Recognition of a helix-turn-helix DNA-binding domain protein by a nanobody

The starting design was a nanobody (VHH) that lay against a helix-turn-helix DNA-binding domain protein mainly through its third binding loop, CDR3. All structures and effects described here were computed, and real binding may differ.

Target sequence, possibly one domain of a larger protein: MARYTINHDEADARVLLMCAEMLKHLDLAGRGGVDVSASIAEVMARRDEVLRSRGIEPNGQGTCK

Starting nanobody, numbered sequentially rather than by an antibody scheme: QVQLQESGGGLVQAGGSLRLSCAASGGTVSFDEMAWFRQAPGKAREFAAGIRWSDGSTDYEDSVKGRFTISRDNAKNTMYLQMNSLKPEDTAVYYCAAMAEGLGIVPRNQALYQYWGKGTQVTVSS

Predicted complex (target, then binder):
């Protein structure tokens, strides 16, 4: 039986990867005429929250740790 | 902090050419997905051209295909937009934009770009 310890960094990385995939899907849907502005803003807000909790500024300024 | 700065705008006659530059500076900078947007007077800002450096993918808005070419000089950390056969309808403020983390596409929606320059004016007279 394999034992797993999910640390804080692994969970954050999974959220960021999920956000990136959702944003890609939303951009492609927008090209088909779907109004995706609110959905993009929501996913960007979640992504920005995770980045700030790790000390990374999402809008062009940040500190890597 | 990452900063983008456009240059190369100006006044040019119809049929002429301009090359816009977008220099990226500040901290450690590695952008894979970058684009040019433009905003004509009284209109919404629109995607003009974009590039994904890692695989060389480009995308162009239909009205600029064949006239505009996006490129990069990695040694200078500078993106270019070569604009040929300019028309009065190309008159706009041109913005360079970049993503903090890539999506694996060339994004067209301006909401996806986190880094923006202040814009450079291009005016094409008849």
């Amino acid at each position: 039986m394999a034992r797993y310890t999910i640390n804080h960094d692994e969970a954050d990385a999974r959220v960021l990867l999920m956000c990136a995939e959702m944003l890609k899907h939303l951009d492609l849907a927008g090209r088909g005429g779907v109004d995706v502005s609110a959905s993009i803003a929501e996913v960007m807000a979640r992504r920005d929250e995770v980045l700030r909790s790790r000390g990374i500024e999402p809008n062009g300024q940040g500190t890597c740790k | 902090q990452v900063q983008l700065q456009e240059s190369g705008g100006g006044l040019v006659q119809a049929g002429g050419s301009l090359r816009l530059s977008c220099a990226a500076s500040g901290g450690t900078v590695s952008f894979d997905e970058m684009a040019w947007f433009r905003q004509a007077p009284g209109k919404a800002r629109e995607f003009a051209a974009g590039i994904r450096w890692s695989d060389g993918s480009t995308d162009y808005e239909d009205s600029v295909k064949g006239r505009f070419t996006i490129s990069r000089d990695n040694a200078k950390n500078t993106m270019y937009l070569q604009m040929n056969s300019l028309k009065p309808e190309d008159t706009a403020v041109y913005y360079c934009a970049a993503m903090a983390e890539g999506l694996g596409i060339v994004p067209r929606n301006q909401a996806l770009y986190q880094y923006w320059g202040k814009g450079t004016q291009v005016t094409v007279s008849s």

The binder's Leu103, Ile105 and Leu112 rested on a helical face made of the target's Ala20, Leu23, Lys24 and Asp27. Binder residues Asn109, Ala111 and Leu112 met target Ile40. The CDR3 backbone formed hydrogen bonds from Val106 to target Arg31, and from Arg108 and Asn109 to target Asp27. Further along, the binder's Tyr115 and Gln1 touched a target loop running from Asn59 to Gln61.

Every edit below was made in the nanobody. Each design was built from, and compared with, the best one up to that point, called the reference.

Design 1. The predicted effect of V106D was much weaker binding. Val106 in CDR3 had bonded through its backbone to target Arg31, but the variant could not be placed on the target with confidence. Although aspartate might seem a good partner for arginine, it may have been repelled by target Asp27 or altered the shape of the loop. The edit was dropped.

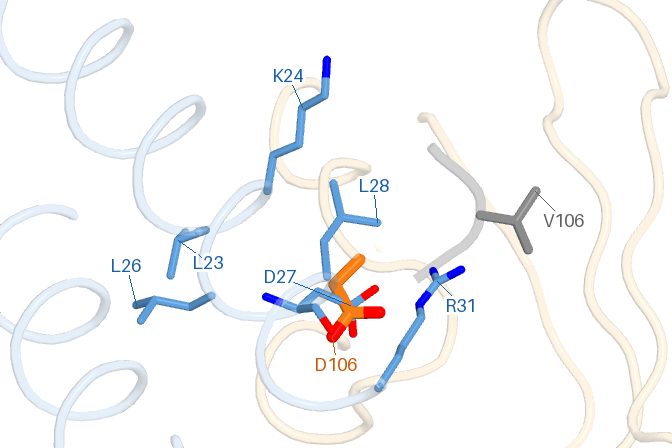
V106D overlaid on the earlier pose near target Asp27 and Arg31, with the old side chain gray, the new one orange and target residues blue. Each close-up shows one of several predicted models, with close polar atoms joined by dashes; the discussion ignores those that don't recur across predictions.

Design 2. Binding with I105K was predicted to worsen. Ile105 had lain against target Lys24 and Asp27, and no reliable pose emerged with lysine. The edit exchanged a branched hydrocarbon for a positive charge near the target's Lys24 and Arg31, which plausibly outweighed any attraction to Asp27. Isoleucine stayed.

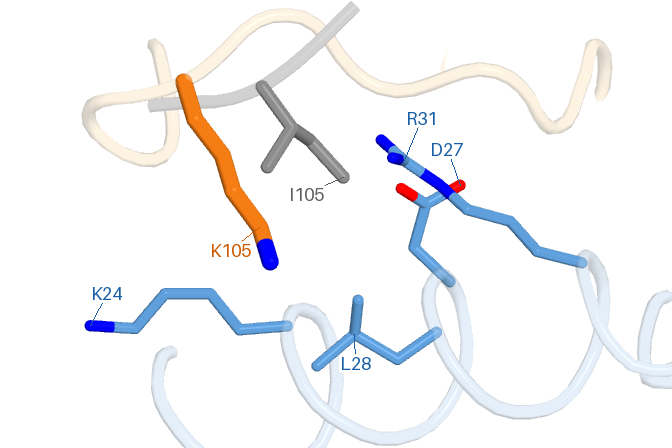
I105K beside target Lys24, Asp27, Leu28 and Arg31.

Design 3. Together, L103F, R108T, L112G and Q114V seemed to hurt predicted binding severely. Leu103 had covered target Ala20 and Leu23, Arg108 had leaned on target Arg31, and Leu112 had spanned target Leu23, Asp27 and Ile40. Gln114 had only grazed the surface. Glycine at 112 removed a central side chain altogether, but the pose was uncertain and no single edit could be blamed. None was kept.

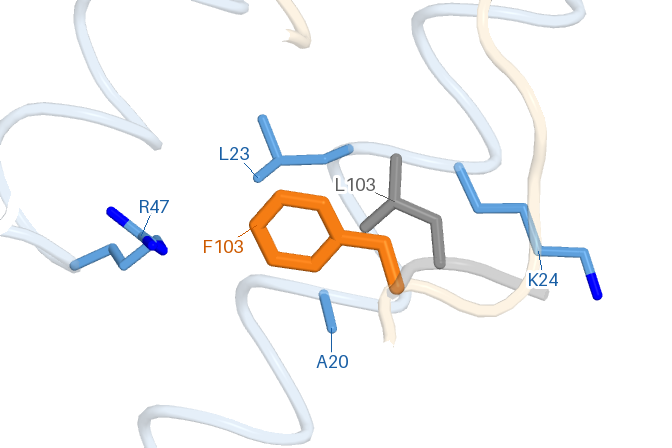
L103F overlaid on the earlier pose, with target Ala20, Leu23, Lys24 and Arg47.

Design 4. For the E33T variant, modelled binding to the target improved. Neither glutamate nor threonine made steady contact from this CDR1 position. The pose shifted, however, so that the binder's Glu101 formed a salt bridge with target Arg47 and its Ile105 reached target Leu28. The benefit was presumably indirect, perhaps through the way CDR3 sat on the rest of the nanobody. This design became the reference.

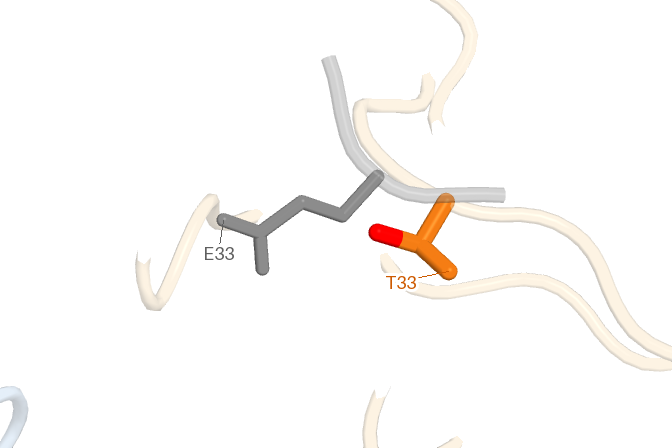
E33T, with no target residue close enough to be drawn.

Design 5. Here A111L raised predicted binding. In the shifted pose, Ala111 had only brushed target Ile40 and Met44, whereas leucine settled against target Ser37 and Ile40. The longer nonpolar side chain probably closed a gap that a methyl group had left open in this arrangement. Leu111 joined Thr33 in the new reference.

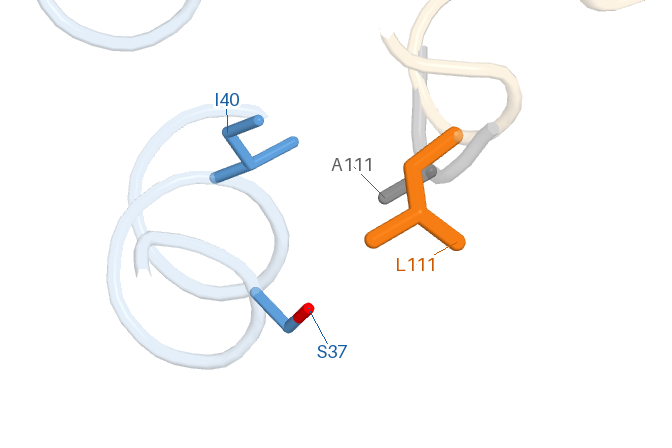
A111L against target Ser37 and Ile40.

Design 6. The combination of V29G, L103I, I105L and N109D was computed to be unfavorable for binding. Position 29 stayed clear of the target, and residues 103 and 109 kept their partners. Leu105 still met target Lys24 and Leu28 but lost Asp27, while the binder's Leu112 reached target Met44 in a shifted pose. These modest differences did not clearly explain the decline, although placing Asp109 near the acidic target Asp27 may have contributed. The reference stood.

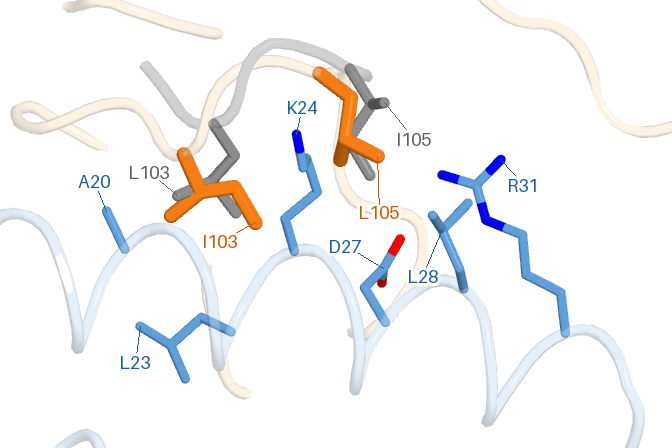
I105L and L103I along target Ala20, Leu23, Lys24, Asp27 and Leu28.

Design 7. The computed effect of L103F alone was weaker binding. Leucine had touched target Ala20, Leu23 and Lys24. Phenylalanine kept Ala20 and Leu23, and elsewhere the binder's Gln114 parted from target Asn59. Since both side chains are hydrophobic, shape was the likelier cause: a rigid, flat ring may have fitted this helical surface less well. Leucine was retained.

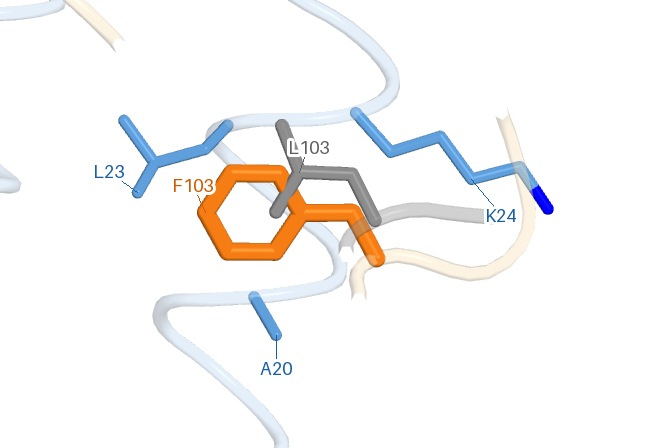
L103F at target Ala20, Leu23 and Lys24.

Design 8. Binding with T28V, D59Y, L111H and Q114V fell sharply in the prediction. In the reference, the binder's Asp59, in CDR2, formed a salt bridge with target Arg31. Leu111 lay on target Ser37 and Ile40, Gln114 touched target Asn59, and Thr28 made no steady contact. The variant had no dependable pose. Tyrosine could not supply the charge for the salt bridge, a plausible cost that could not be separated from the other edits. All were discarded.

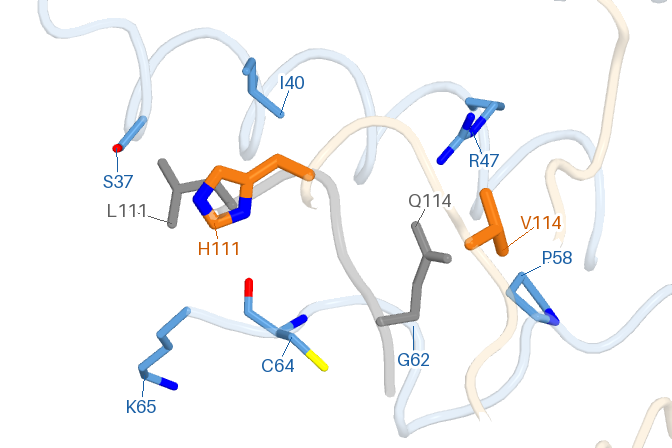
L111H and Q114V, with target residues including Ser37, Ile40, Arg47 and Pro58.

Design 9. The set G27S, L103S, I105G and L112Y appeared to do great harm to predicted binding. The binder's Gly27 had no steady partner, but Leu103, Ile105 and Leu112 together had covered the target helix from Ala20 to Leu28. Serine and glycine stripped away much of that hydrophobic surface, and tyrosine added a bulky ring. These changes probably acted together to leave the pose unresolved, and the set was rejected.

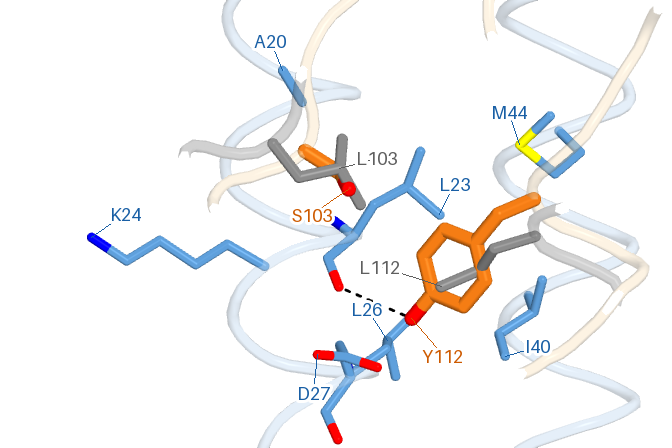
L112Y and L103S near target Ala20, Leu23, Lys24, Asp27 and Ile40.

Design 10. For the V29F variant, predicted binding persisted about unchanged. This CDR1 position had no lasting contact with either side chain, so the ring apparently found nothing to grip. The binder's Gln114 lost its contact with target Asn59 at no evident cost. Valine remained in the reference.

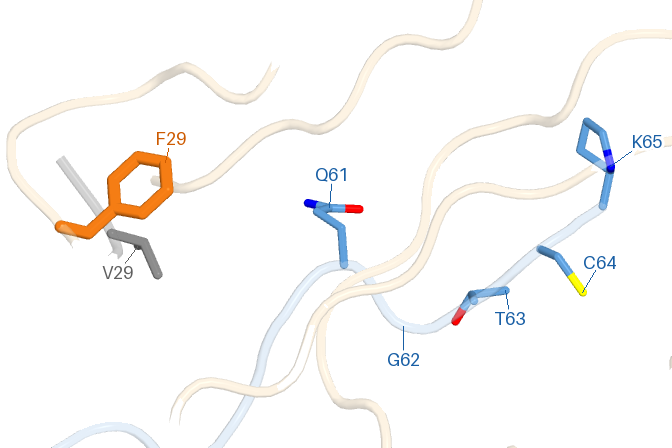
V29F with the target's tail, Gln61 to Lys65.

Design 11. Here R108Q kept computed binding steady. Glutamine preserved both the backbone hydrogen bond to target Asp27 and the packing against target Arg31, while removing a positive charge from beside that arginine. Relieving the repulsion brought no clear gain, which suggested that the backbone and side-chain packing mattered more than charge at this position. Arg108 was left in place.

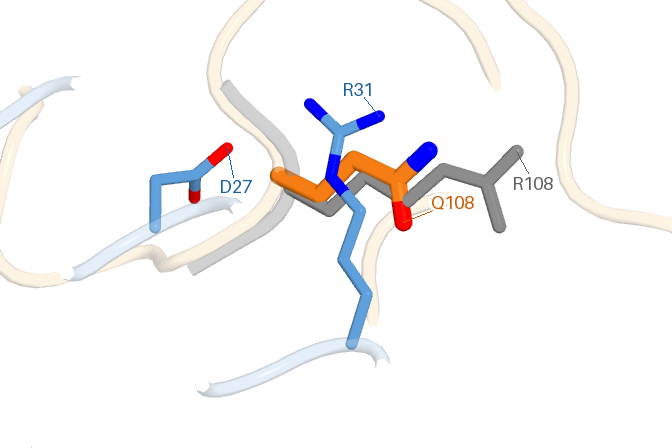
R108Q beside target Asp27 and Arg31.

Design 12. The CDR3 edits M99L, A100I, N109H and Q114D were jointly favorable for predicted binding. His109 kept asparagine's backbone bond to target Asp27 and its contact with Ile40, and it also packed against and hydrogen-bonded to target Ser37. Ile100 reached target Asn59, which alanine had not done, Asp114 stayed on that same residue, and position 99 remained out of contact. As the pose shifted, the binder's Tyr115 came to rest on target Gly60, while Glu101 gave up its salt bridge to target Arg47 and Leu103 left target Lys24. The new contacts plausibly outweighed these losses, though the credit belonged to the group. All four edits entered the reference.

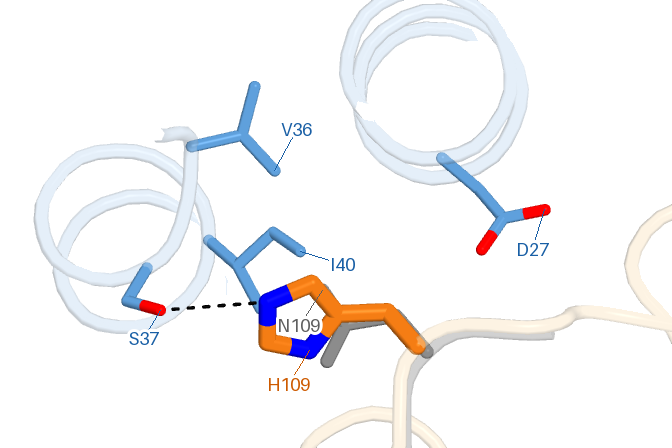
N109H among target Asp27, Val36, Ser37 and Ile40.

Design 13. The predicted effect of L103F in this new background was weaker binding. This time the ring added target Lys24 to leucine's partners, Ala20 and Leu23. The pose moved, taking the binder's Ile100 and Asp114 off target Asn59 and creating contacts with target Met44, Leu51 and Pro58. Phenylalanine had now fared worse both when losing and when gaining Lys24, which pointed to its shape or bulk rather than to that contact. Leu103 was kept.

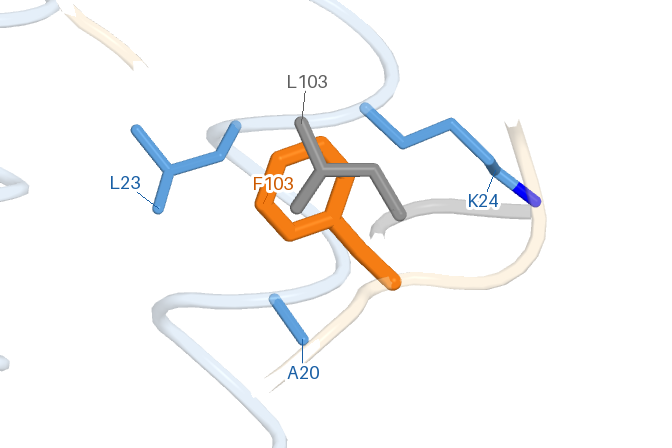
L103F with target Ala20, Leu23 and Lys24.

Design 14. Binding with P107H was expected to worsen greatly. Pro107 had only skimmed target Asp27 and Arg31, yet its replacement left no trustworthy pose. Proline restricts the backbone, and this one lay between Val106 and Arg108, whose main chains both bonded to the target. It probably held that stretch in the shape needed for those bonds, and it stayed in the reference.

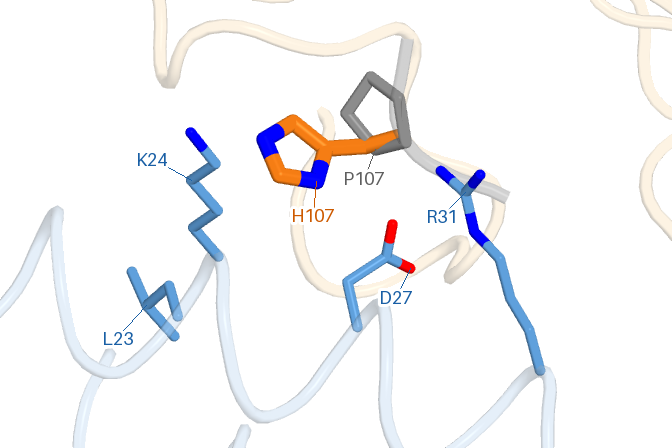
P107H near target Leu23, Lys24, Asp27 and Arg31.

Design 15. H109I seemed to damage modelled binding badly. Isoleucine kept the backbone bond to target Asp27 and the contact with Ile40, but it left Ser37 and pressed on target Asp27 and Gly30. Losing Ser37 was unlikely to be the whole cause, since asparagine had managed without it. A branched, nonpolar side chain may have crowded the helix or covered Asp27 without offering it a polar partner. Histidine was retained.

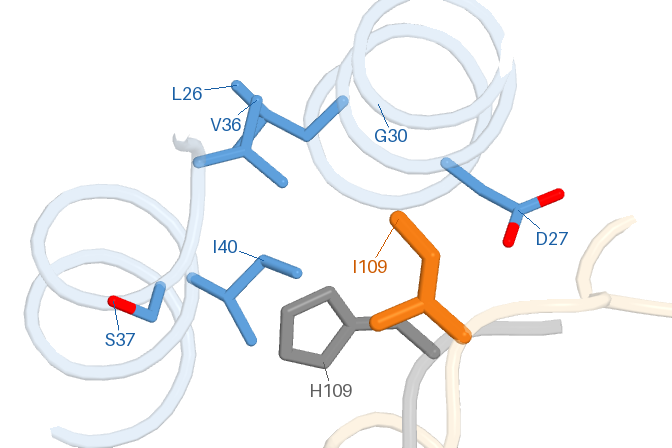
H109I among target Asp27, Gly30, Ser37 and Ile40.

Design 16. For the variant with H109Y, L112N, D114S and Y115R, predicted binding deteriorated steeply. Tyr109 left target Ser37 and lay against Asp27, Gly30, Val36 and Ile40. Asn112 gained a hydrogen bond to target Asp27 but gave up leucine's packing, including that on Leu23 and Ile40. Ser114 scarcely reached the target loop, and Arg115 bonded to the backbone of target Asn59 instead of Gly60. The new polar bonds apparently failed to repay the lost packing, although the individual costs were unknown. None of these edits was carried forward.

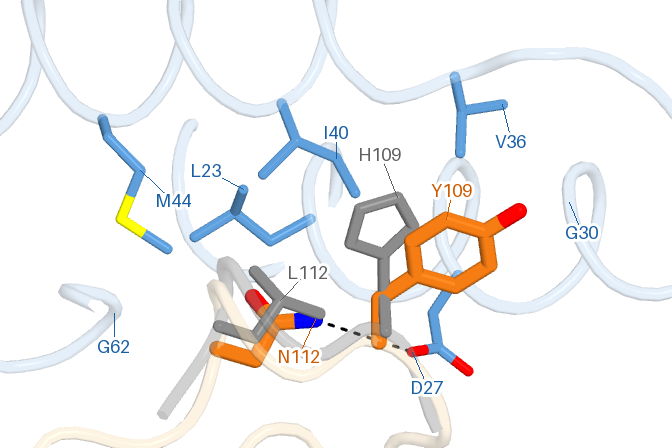
H109Y and L112N with target Leu23, Asp27, Gly30, Val36 and Ile40.

Design 17. Here I100F lowered predicted binding. Isoleucine had rested on target Asn59, whereas phenylalanine found no steady partner. The pose shifted, and a new salt bridge from the binder's Asp114 to target Arg47 did not make up the difference. The ring may have been too bulky for this position near the base of CDR3, so Ile100 stayed.

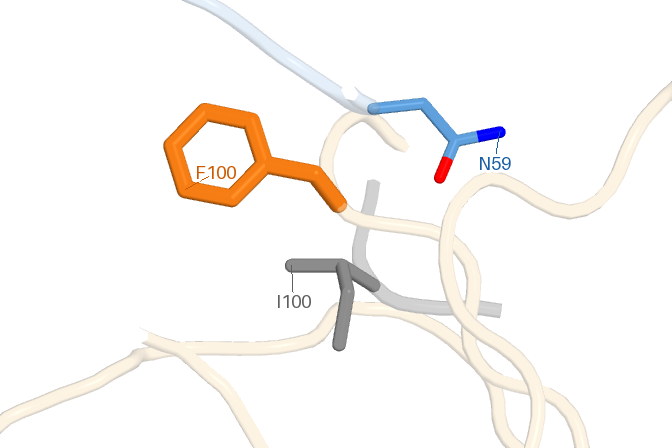
I100F and target Asn59.

Design 18. L111D was roughly neutral for computed binding. Aspartate only brushed target Ser37 and Ile40, where leucine had packed. In the shifted pose, the binder's His109 lost target Ser37 and its Ile100 moved from target Asn59 to Pro58. The binder's Glu101 reached target Leu51, and its framework Arg45 reached target Cys64. These gains may have offset the losses, so leucine, though helpful earlier, was not indispensable. The reference was unchanged.

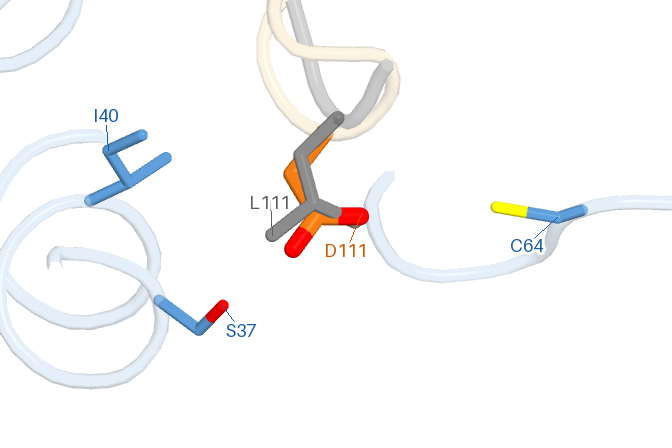
L111D with target Ser37, Ile40 and Cys64.

The best design overall was design 12, carrying E33T, M99L, A100I, N109H, A111L and Q114D. Its interface was modelled with confidence, and it was predicted to bind far better than the starting nanobody.

Final sequence: QVQLQESGGGLVQAGGSLRLSCAASGGTVSFDTMAWFRQAPGKAREFAAGIRWSDGSTDYEDSVKGRFTISRDNAKNTMYLQMNSLKPEDTAVYYCAALIEGLGIVPRHQLLYDYWGKGTQVTVSS

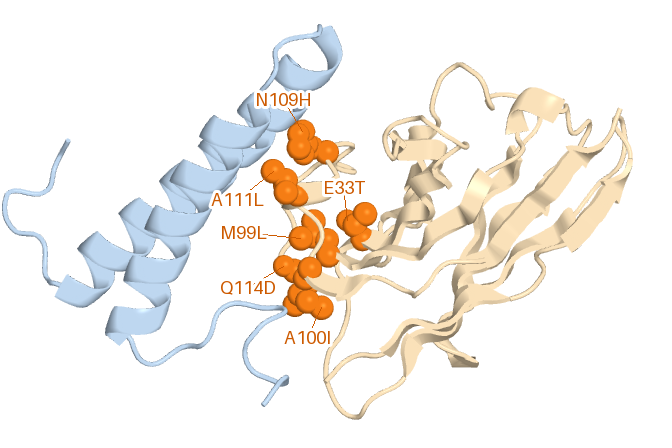
The whole final complex, with the target pale blue, the binder pale orange and the side chains that differ from the start as orange spheres.

The predictions favored a binder that covered the target's helices with aliphatic side chains: Leu103 on Ala20 and Leu23, Ile105 on Lys24, Asp27 and Leu28, and Leu112 across Leu23, Asp27 and Ile40. They also favored a CDR3 backbone shaped to bond with target Asp27 and Arg31, with Val106 and Pro107 preserved. Position 108 accepted either arginine or glutamine. Position 109 appeared to suit a polar side chain, with histidine reaching target Ser37 in the best design. Leucine at 111 improved on alanine, although aspartate was later tolerated, and threonine at 33 helped without touching the target.

Around this core, the preferred design paired the binder's Asp59 with target Arg31 and laid Ile100, Asp114 and Tyr115 on target Asn59 and Gly60, though most of these contacts were never tested singly. The edits to avoid, by these predictions, were phenylalanine at 100 or 103, lysine at 105, aspartate at 106, histidine at 107 and isoleucine at 109, along with combinations that removed the hydrophobic side chains at 103, 105 or 112.